Substitutions in a minibinder against an NAD(P)-binding domain-containing protein

The target is an NAD(P)-binding domain-containing protein from Actinomycetes.

Target sequence: MTETVKPERRVAVLGAGGRAGRAVSREFAARGHRVTGVVRDLRRHDSLKELGVEVAEADATRGGDLADVLRDTDAVVVAVTPFSAPPPSFDGFDEAFYEHVVAGVVGAARRTPPTRLITIGLFATLTMSDGRTVMDDPDIFPAALRPFARAHARELPALRRHATELDWLVITPPAGLRPDGDAAATGYVLVEPPLDNRLLGGEIGYGQLARAVVDQVEIPTWHQAQVALLPAPAAGS

Starting minibinder sequence: MSKELIYSGFELEAFPNEESKKEMKKVLREQIRRAPVKEGEEPLSEEEIEELADEVYERLKKIYISVFDIYFED

The two are predicted to dock like this:
Amino acid sequence: MTETVKPERRVAVLGAGGRAGRAVSREFAARGHRVTGVVRDLRRHDSLKELGVEVAEADATRGGDLADVLRDTDAVVVAVTPFSAPPPSFDGFDEAFYEHVVAGVVGAARRTPPTRLITIGLFATLTMSDGRTVMDDPDIFPAALRPFARAHARELPALRRHATELDWLVITPPAGLRPDGDAAATGYVLVEPPLDNRLLGGEIGYGQLARAVVDQVEIPTWHQAQVALLPAPAAGS
Amino acid sequence: MSKELIYSGFELEAFPNEESKKEMKKVLREQIRRAPVKEGEEPLSEEEIEELADEVYERLKKIYISVFDIYFED
């Protein structure tokens, strides 16, 4: 008896060159999915081909650029930033950046059945149990980084207003992402805000982030929502 | 003085790393030392100032890593 587990999915990963985008692309490819890594400059990402990933160049804020890449995709993952490197300041920063990305994806990914759209959010946008957002508590989130947090915070309303025909989900990792690929901590939970702020201190690895993303593409259980990605509770403690 | 003022003086001028660490901690210690002491509270000792500056620096570094490193390879 031959078991047929899952249909192959065609997946586009926007921002595939970064740590999150690479981890997500690697996990999709390892599970037998066809992955197109979308980057802004093809010349800098030859290493993505070593992951078994096709590479395409497009501007995620421009639906015209995305149209060819997204025409036949089943799922899109958004892991982009407007910066080419960590910025020294936010002078001239466009806080509408993630609204532009939403508009670009919506303009290119419209299809029946609805495209599965997963975006990687910022923990500063999570609502706490007292009703405030993380970015508004200076003991948790530095005020000088608020322009970037405000840009991310504009994504969710844009999705709710303009992506109603897509099956979108915002997965929001904690501040404690670890760069190592240690397999010792593989479990995760997805929790819908509001959160107790004590949960914001949890740590996860890029492998756990990638597994959460790929799981929600293969077997979606959250729809048109924002969820926090947290480490699984310790067993038997 | 609130921790918000200390954070805002640092985050956008330099990325926290081994090269900037000494100067950032120096500025943090000076800001903490100059902060008004609230009524009914004792001034921080120099040891407590050093420990708080270390804590704030590490929080800034962790936050910068979490906010930006996810997008870049290096």

Every structure and outcome described here is a computed prediction, plausible but not verified by measurement.

Round 1. For the E13L/F72L variant, predicted affinity for the target stays about level with that of the starting design. In a binder loop, E13 only grazes target P88, and L13 makes no lasting contact. Binder F72 lies against target T81 and F83 through P86, whereas the smaller leucine keeps only the P86 packing and the backbone-to-backbone hydrogen bond with target R19. New contacts, including a hydrogen bond from binder D69 to target Y206, may offset the losses. The starting design remains the working design.

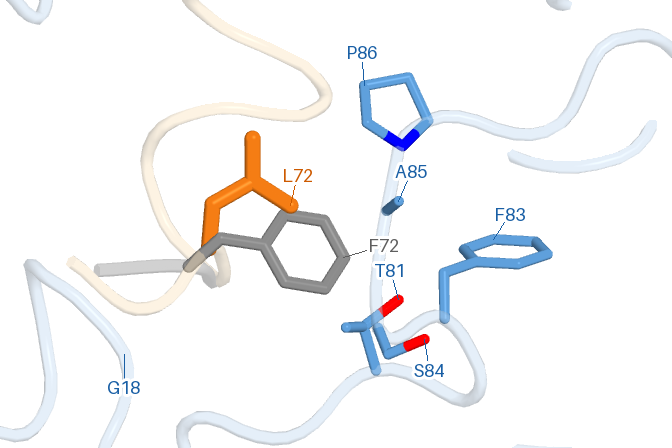
F72L is shown with the old side chain in gray, the new one in orange, and target G18, T81 and F83 through P86 in blue. Throughout, dashed lines are the polar contacts of just the one model drawn; the discussion ignores those that don't recur across predictions.

Round 2. E58K is evaluated, and the resulting binder is predicted to hold the target about as tightly as the working design. This position in binder helix 3 has no persistent target contact as glutamate or lysine, which probably explains why reversing its charge matters so little. The substitution is not kept.

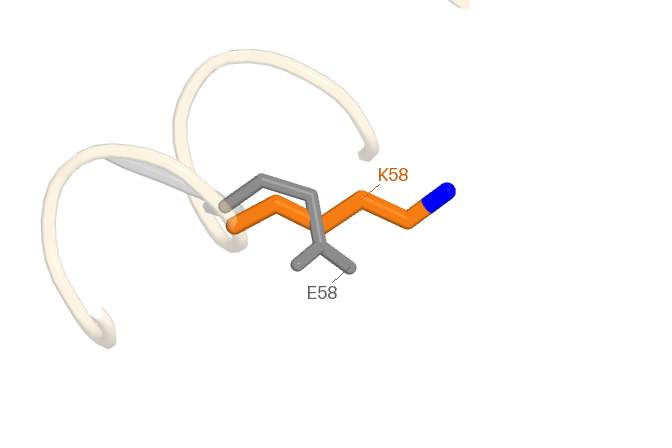
E58K is shown on the binder, with no target residue near enough to draw.

Round 3. After E11F/E13D, the modelled interface is plausibly more stable. Binder loop residue E11 only brushes target A144, but F11 nestles against F90, A144 and L145, a nonpolar patch better suited to an aromatic ring than to a carboxylate. D13 gives up a faint contact with target P88, which binder L12 now covers. Binder K3 gains packing and a backbone hydrogen bond with target D139, while helix 3 loses some packing. F11 is the likelier source of the gain, although the substitutions are not separated here. Both enter the working design.

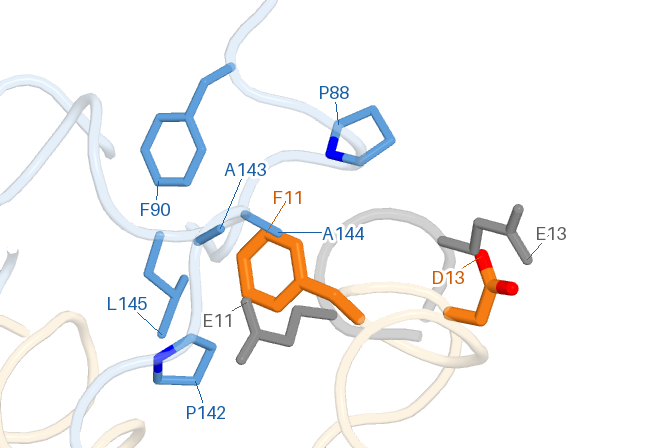
E11F/E13D is shown with target P88, F90 and P142 through L145.

Round 4. Benchmarked against the working design, the S2V/F11V variant ranks far lower for predicted binding. Binder V11 is hydrophobic but apparently too short, since it loses target F90 and L145 and only skims A144. Near the binder's N terminus, V2 drops the serine's marginal contact with target D139, and the K3 backbone bond to that residue also goes. Lost ring packing is a reasonable explanation, but S2V may contribute. Neither substitution is kept.

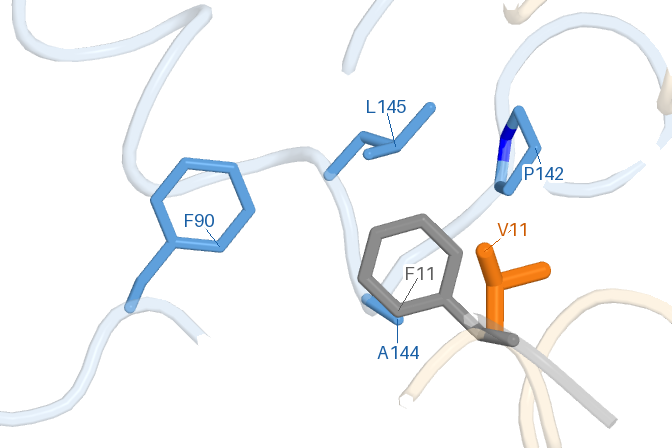
F11V is shown with target F90, P142, A144 and L145.

Round 5. For the F15Y variant, predicted affinity falls sharply relative to the working design. Either ring at this binder loop position rests on target P86. Elsewhere, helix 3 gains some packing, but binder K3 loses target D139 and binder L12 loses target S89. The added hydroxyl may shift the loop, though the local contacts do not explain so large a drop. F15 stays.

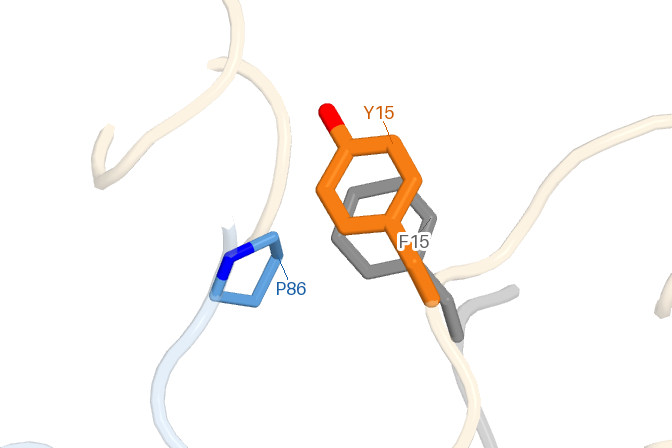
F15Y is shown beside target P86.

Round 6. E4G/I65W is evaluated, and the result is expected to be a much looser binder than the working design. Beforehand, E4 in binder helix 1 sits against target P138, and I65 in helix 3 against target G176. The variant cannot be placed reliably on the target, so its contacts are unknown. Glycine may weaken the helix, and tryptophan may be too bulky beside the target loop. Both are discarded.

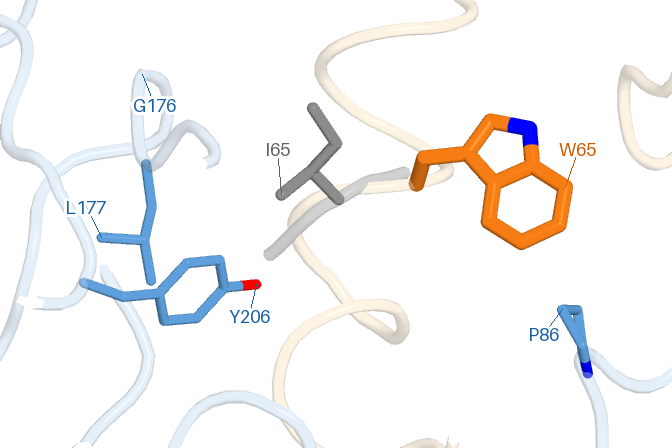
I65W is shown with target P86, G176, L177 and Y206.

Round 7. After E4R/F15Y, the modelled interface is plausibly far less stable. Binder R4 lacks the glutamate's packing against target P138, while Y15 still meets target P86. The binder also loses the K3 backbone bond to target D139 and the L12 contacts with target P88 and S89. Since F15Y alone causes a large drop, the cost of E4R cannot be judged. The working design is unchanged.

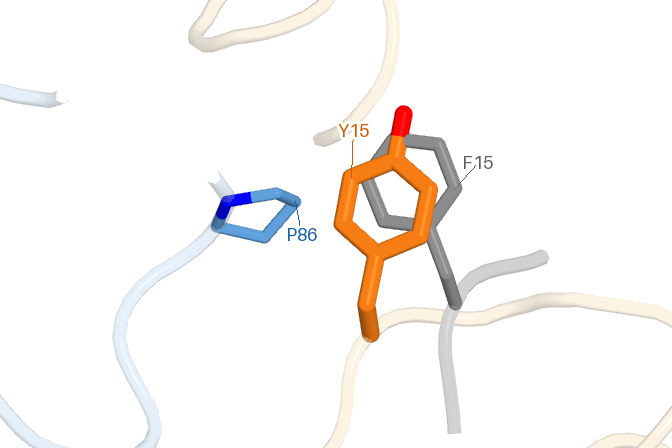
F15Y, from the E4R/F15Y variant, is shown beside target P86.

Round 8. Compared with the working design, the Y7T/K62S variant ranks much lower for computed binding. Y7 in binder helix 1 lies on target P142. K62 in helix 3 runs along target A175 and G176, shares a backbone hydrogen bond with G176, and forms a salt bridge with target E203. No dependable arrangement emerges for the variant. The shorter side chains presumably sacrifice packing, and serine cannot supply the charge, but their separate costs are unknown. Neither is kept.

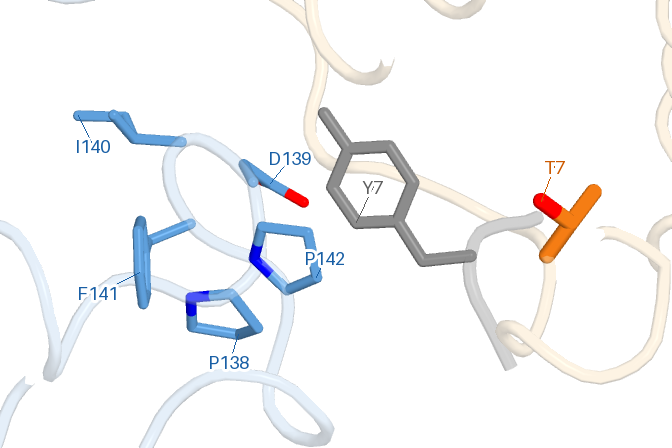
Y7T is shown with target P138 through P142, with the variant overlaid on the earlier design's pose.

Round 9. For the R59K variant, computed affinity drops steeply relative to the working design. R59 in binder helix 3 donates a hydrogen bond to the backbone of target D139, whereas lysine finds no stable partner. Other contacts go too, including binder K3's backbone bond to D139 and binder F15's packing on target P86. Charge is conserved, so arginine's reach or hydrogen-bonding geometry probably matters in this design. R59 stays.

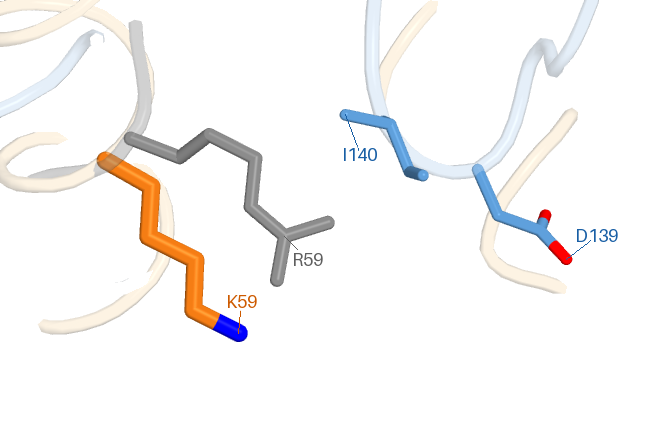
R59K is shown with target D139 and I140.

Round 10. K3V/V67Y is evaluated, and the resulting binder is predicted to be far looser than the working design. Before the change, K3 in binder helix 1 engages target D139, and V67 in helix 3 fits against target L145 and F148. The variant has no trustworthy placement. A large ring with a polar tip may crowd that hydrophobic site, and β-branched valine may also suit helix 1 poorly. Both substitutions are dropped.

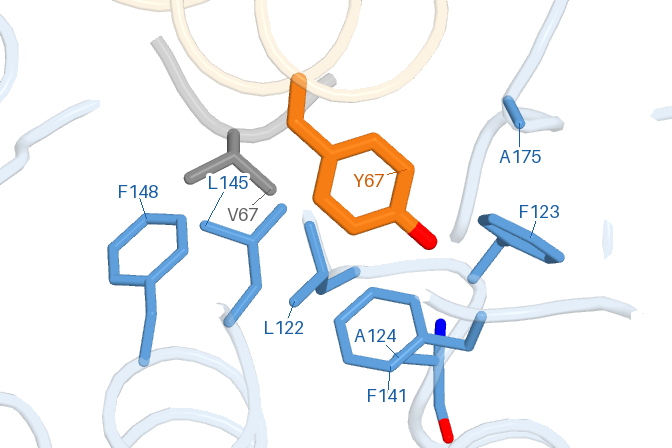
V67Y is shown among target residues including L122, F123, F141, L145 and F148.

Round 11. After I65D/V67Y, the predicted interface is plausibly much less stable. The original helix 3 residues meet target G176 and the L145/F148 patch, respectively, and the variant's position is too uncertain to assign contacts. A second large drop involving V67Y casts suspicion on the tyrosine, though it is not tested alone, and replacing isoleucine's nonpolar packing with a charge could itself be costly. The working design stands.

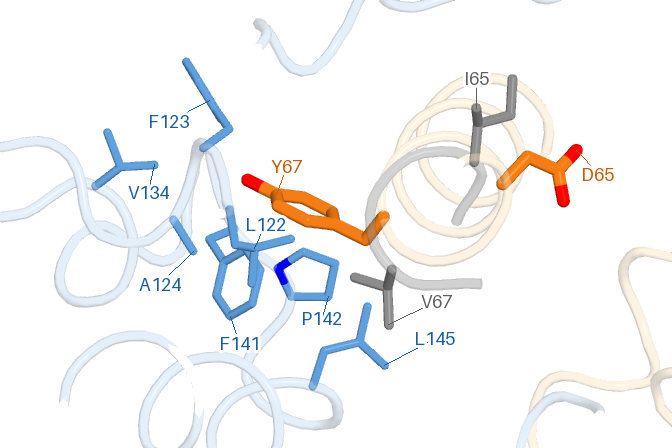
I65D/V67Y is shown with target residues including L122, F123, F141, P142 and L145.

Round 12. Benchmarked against the working design, the F11D variant ranks far lower for predicted binding. The binder ring that covers target F90, A144 and L145 becomes a short, charged side chain, and no reliable complex results. This single substitution shows that position 11 matters, probably because aspartate neither fills the nonpolar patch nor sheds water readily. F11 stays.

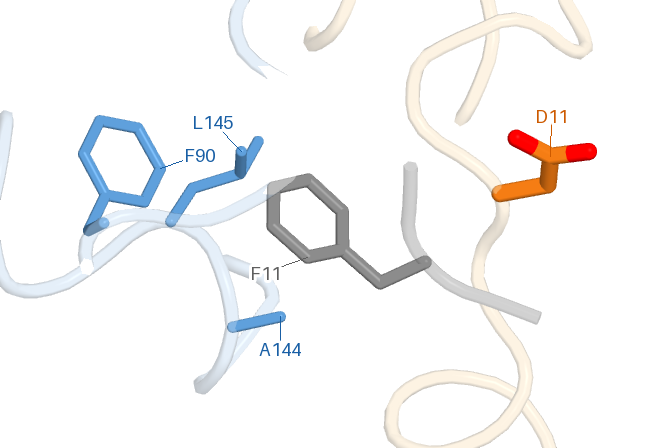
F11D is shown with target F90, A144 and L145.

Round 13. For the S2T/V67M variant, predicted affinity falls far below that of the working design. Binder M67 keeps target L145 and F148 and also reaches L122 and F141. However, T2 loses a light touch on target D139, binder K3 loses its backbone bond there, and binder L12 leaves target S89 and F90. Methionine may gain local packing by displacing other parts of the binder, although S2T could share responsibility. Neither is kept.

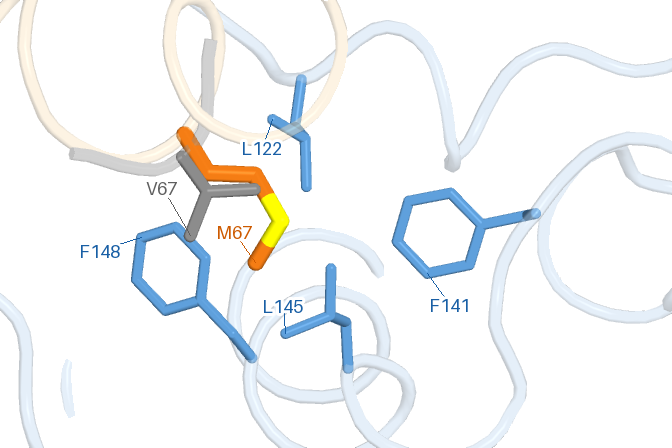
V67M is shown with target L122, F141, L145 and F148.

Round 14. K3F/P36L is evaluated, and the result is predicted to be a tighter binder than the working design. Binder F3 retains the lysine's packing and backbone hydrogen bond with target D139. Position 36 has no lasting target contact either way, but replacing proline may steady binder helix 2. Binder E4 gains a backbone bond to D139, despite bringing like charges close, and binder L12 gains target P87. Binder R59 loses its bond to D139, so that bond is apparently dispensable here. The contacts do not show which substitution helps, and both are carried forward.

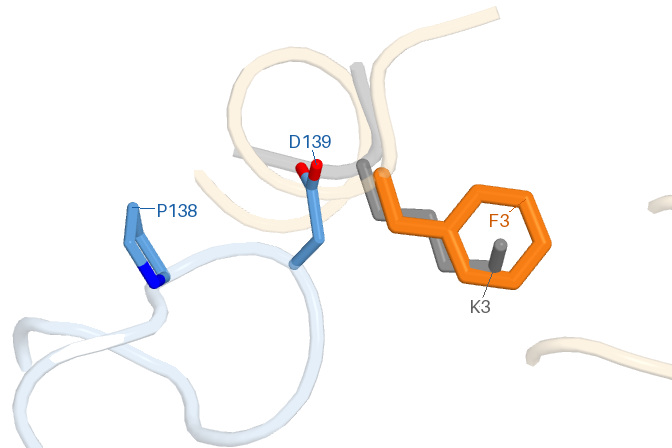
K3F is shown with target P138 and D139.

Round 15. After P16E, the modelled interface is plausibly more stable. Binder loop residue P16 makes no consistent target contact, whereas E16 leans on target P86. Binder Y7 adds packing against target D139 and I140, binder K62 recovers the backbone bond with target G176 lost in the previous round, and the close approach of charges between binder E4 and target D139 disappears. E16 forms no salt bridge with the target, so the benefit may come from its methylene groups or from freeing the loop of proline's constraint. P16E is kept.

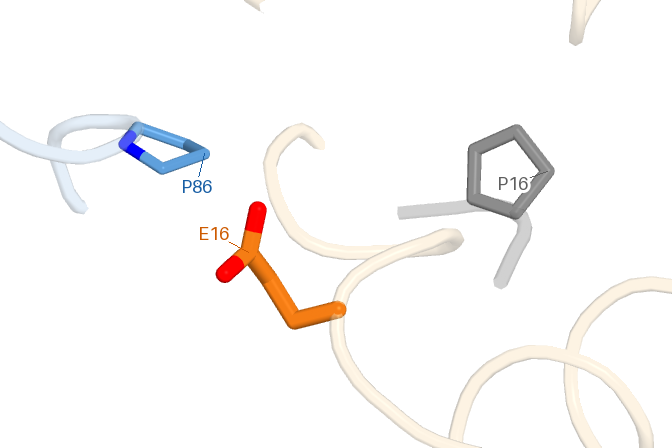
P16E is shown beside target P86, with the old binder overlaid on the new pose.

The best design overall is K3F/E11F/E13D/P16E/P36L. It ranks far above the starting design for predicted binding, and its interface is modelled with confidence.

Final sequence: MSFELIYSGFFLDAFENEESKKEMKKVLREQIRRALVKEGEEPLSEEEIEELADEVYERLKKIYISVFDIYFED

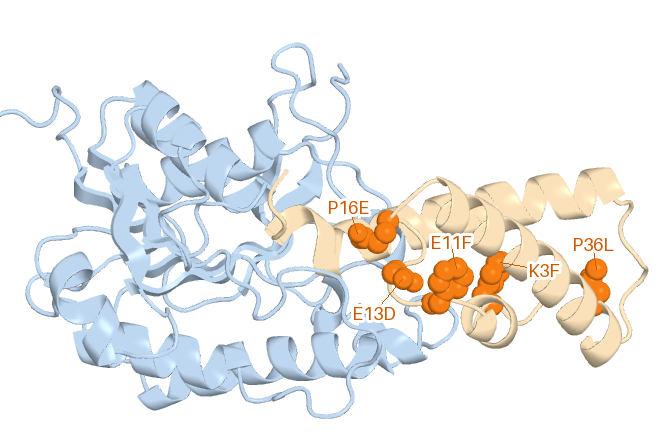
The final complex is shown with the target in pale blue, the binder in pale orange, and side chains that differ from the start as orange spheres.

For this target, the predictions favor a hydrophobic core on binder helix 3 and the loop after it. Aliphatic I63 meets target F123, F141 and P142, compact V67 meets target L145 and F148, and I70 meets target L177 and Y206. Aromatic F68 and F72 cover the target loop around F83 and P86, while Y71 packs against target A79 through T81 and hydrogen-bonds to H152. Complementary charges flank this core, with binder D69 and D74 pairing with target R19, D74 also with target R22, and binder K62 with target E203. Several of these roles rest on modelled contacts alone.

Toward the binder's N terminus, the predictions favor backbone bonds from positions 3 and 4 to target D139, an aromatic Y7 over target P142, nonpolar L12 against target F90, and glutamate over proline at 16. They also favor phenylalanine at 11 and 15 and arginine at 59, although none of these is a steady contact in the final model, where binder F10 lies on target L145. They disfavor aspartate at 11, tyrosine at 15 and lysine at 59. On the weaker evidence of paired substitutions, they also argue against valine at 11, enlarging V67, putting bulk or charge at 65, and shortening Y7 and K62.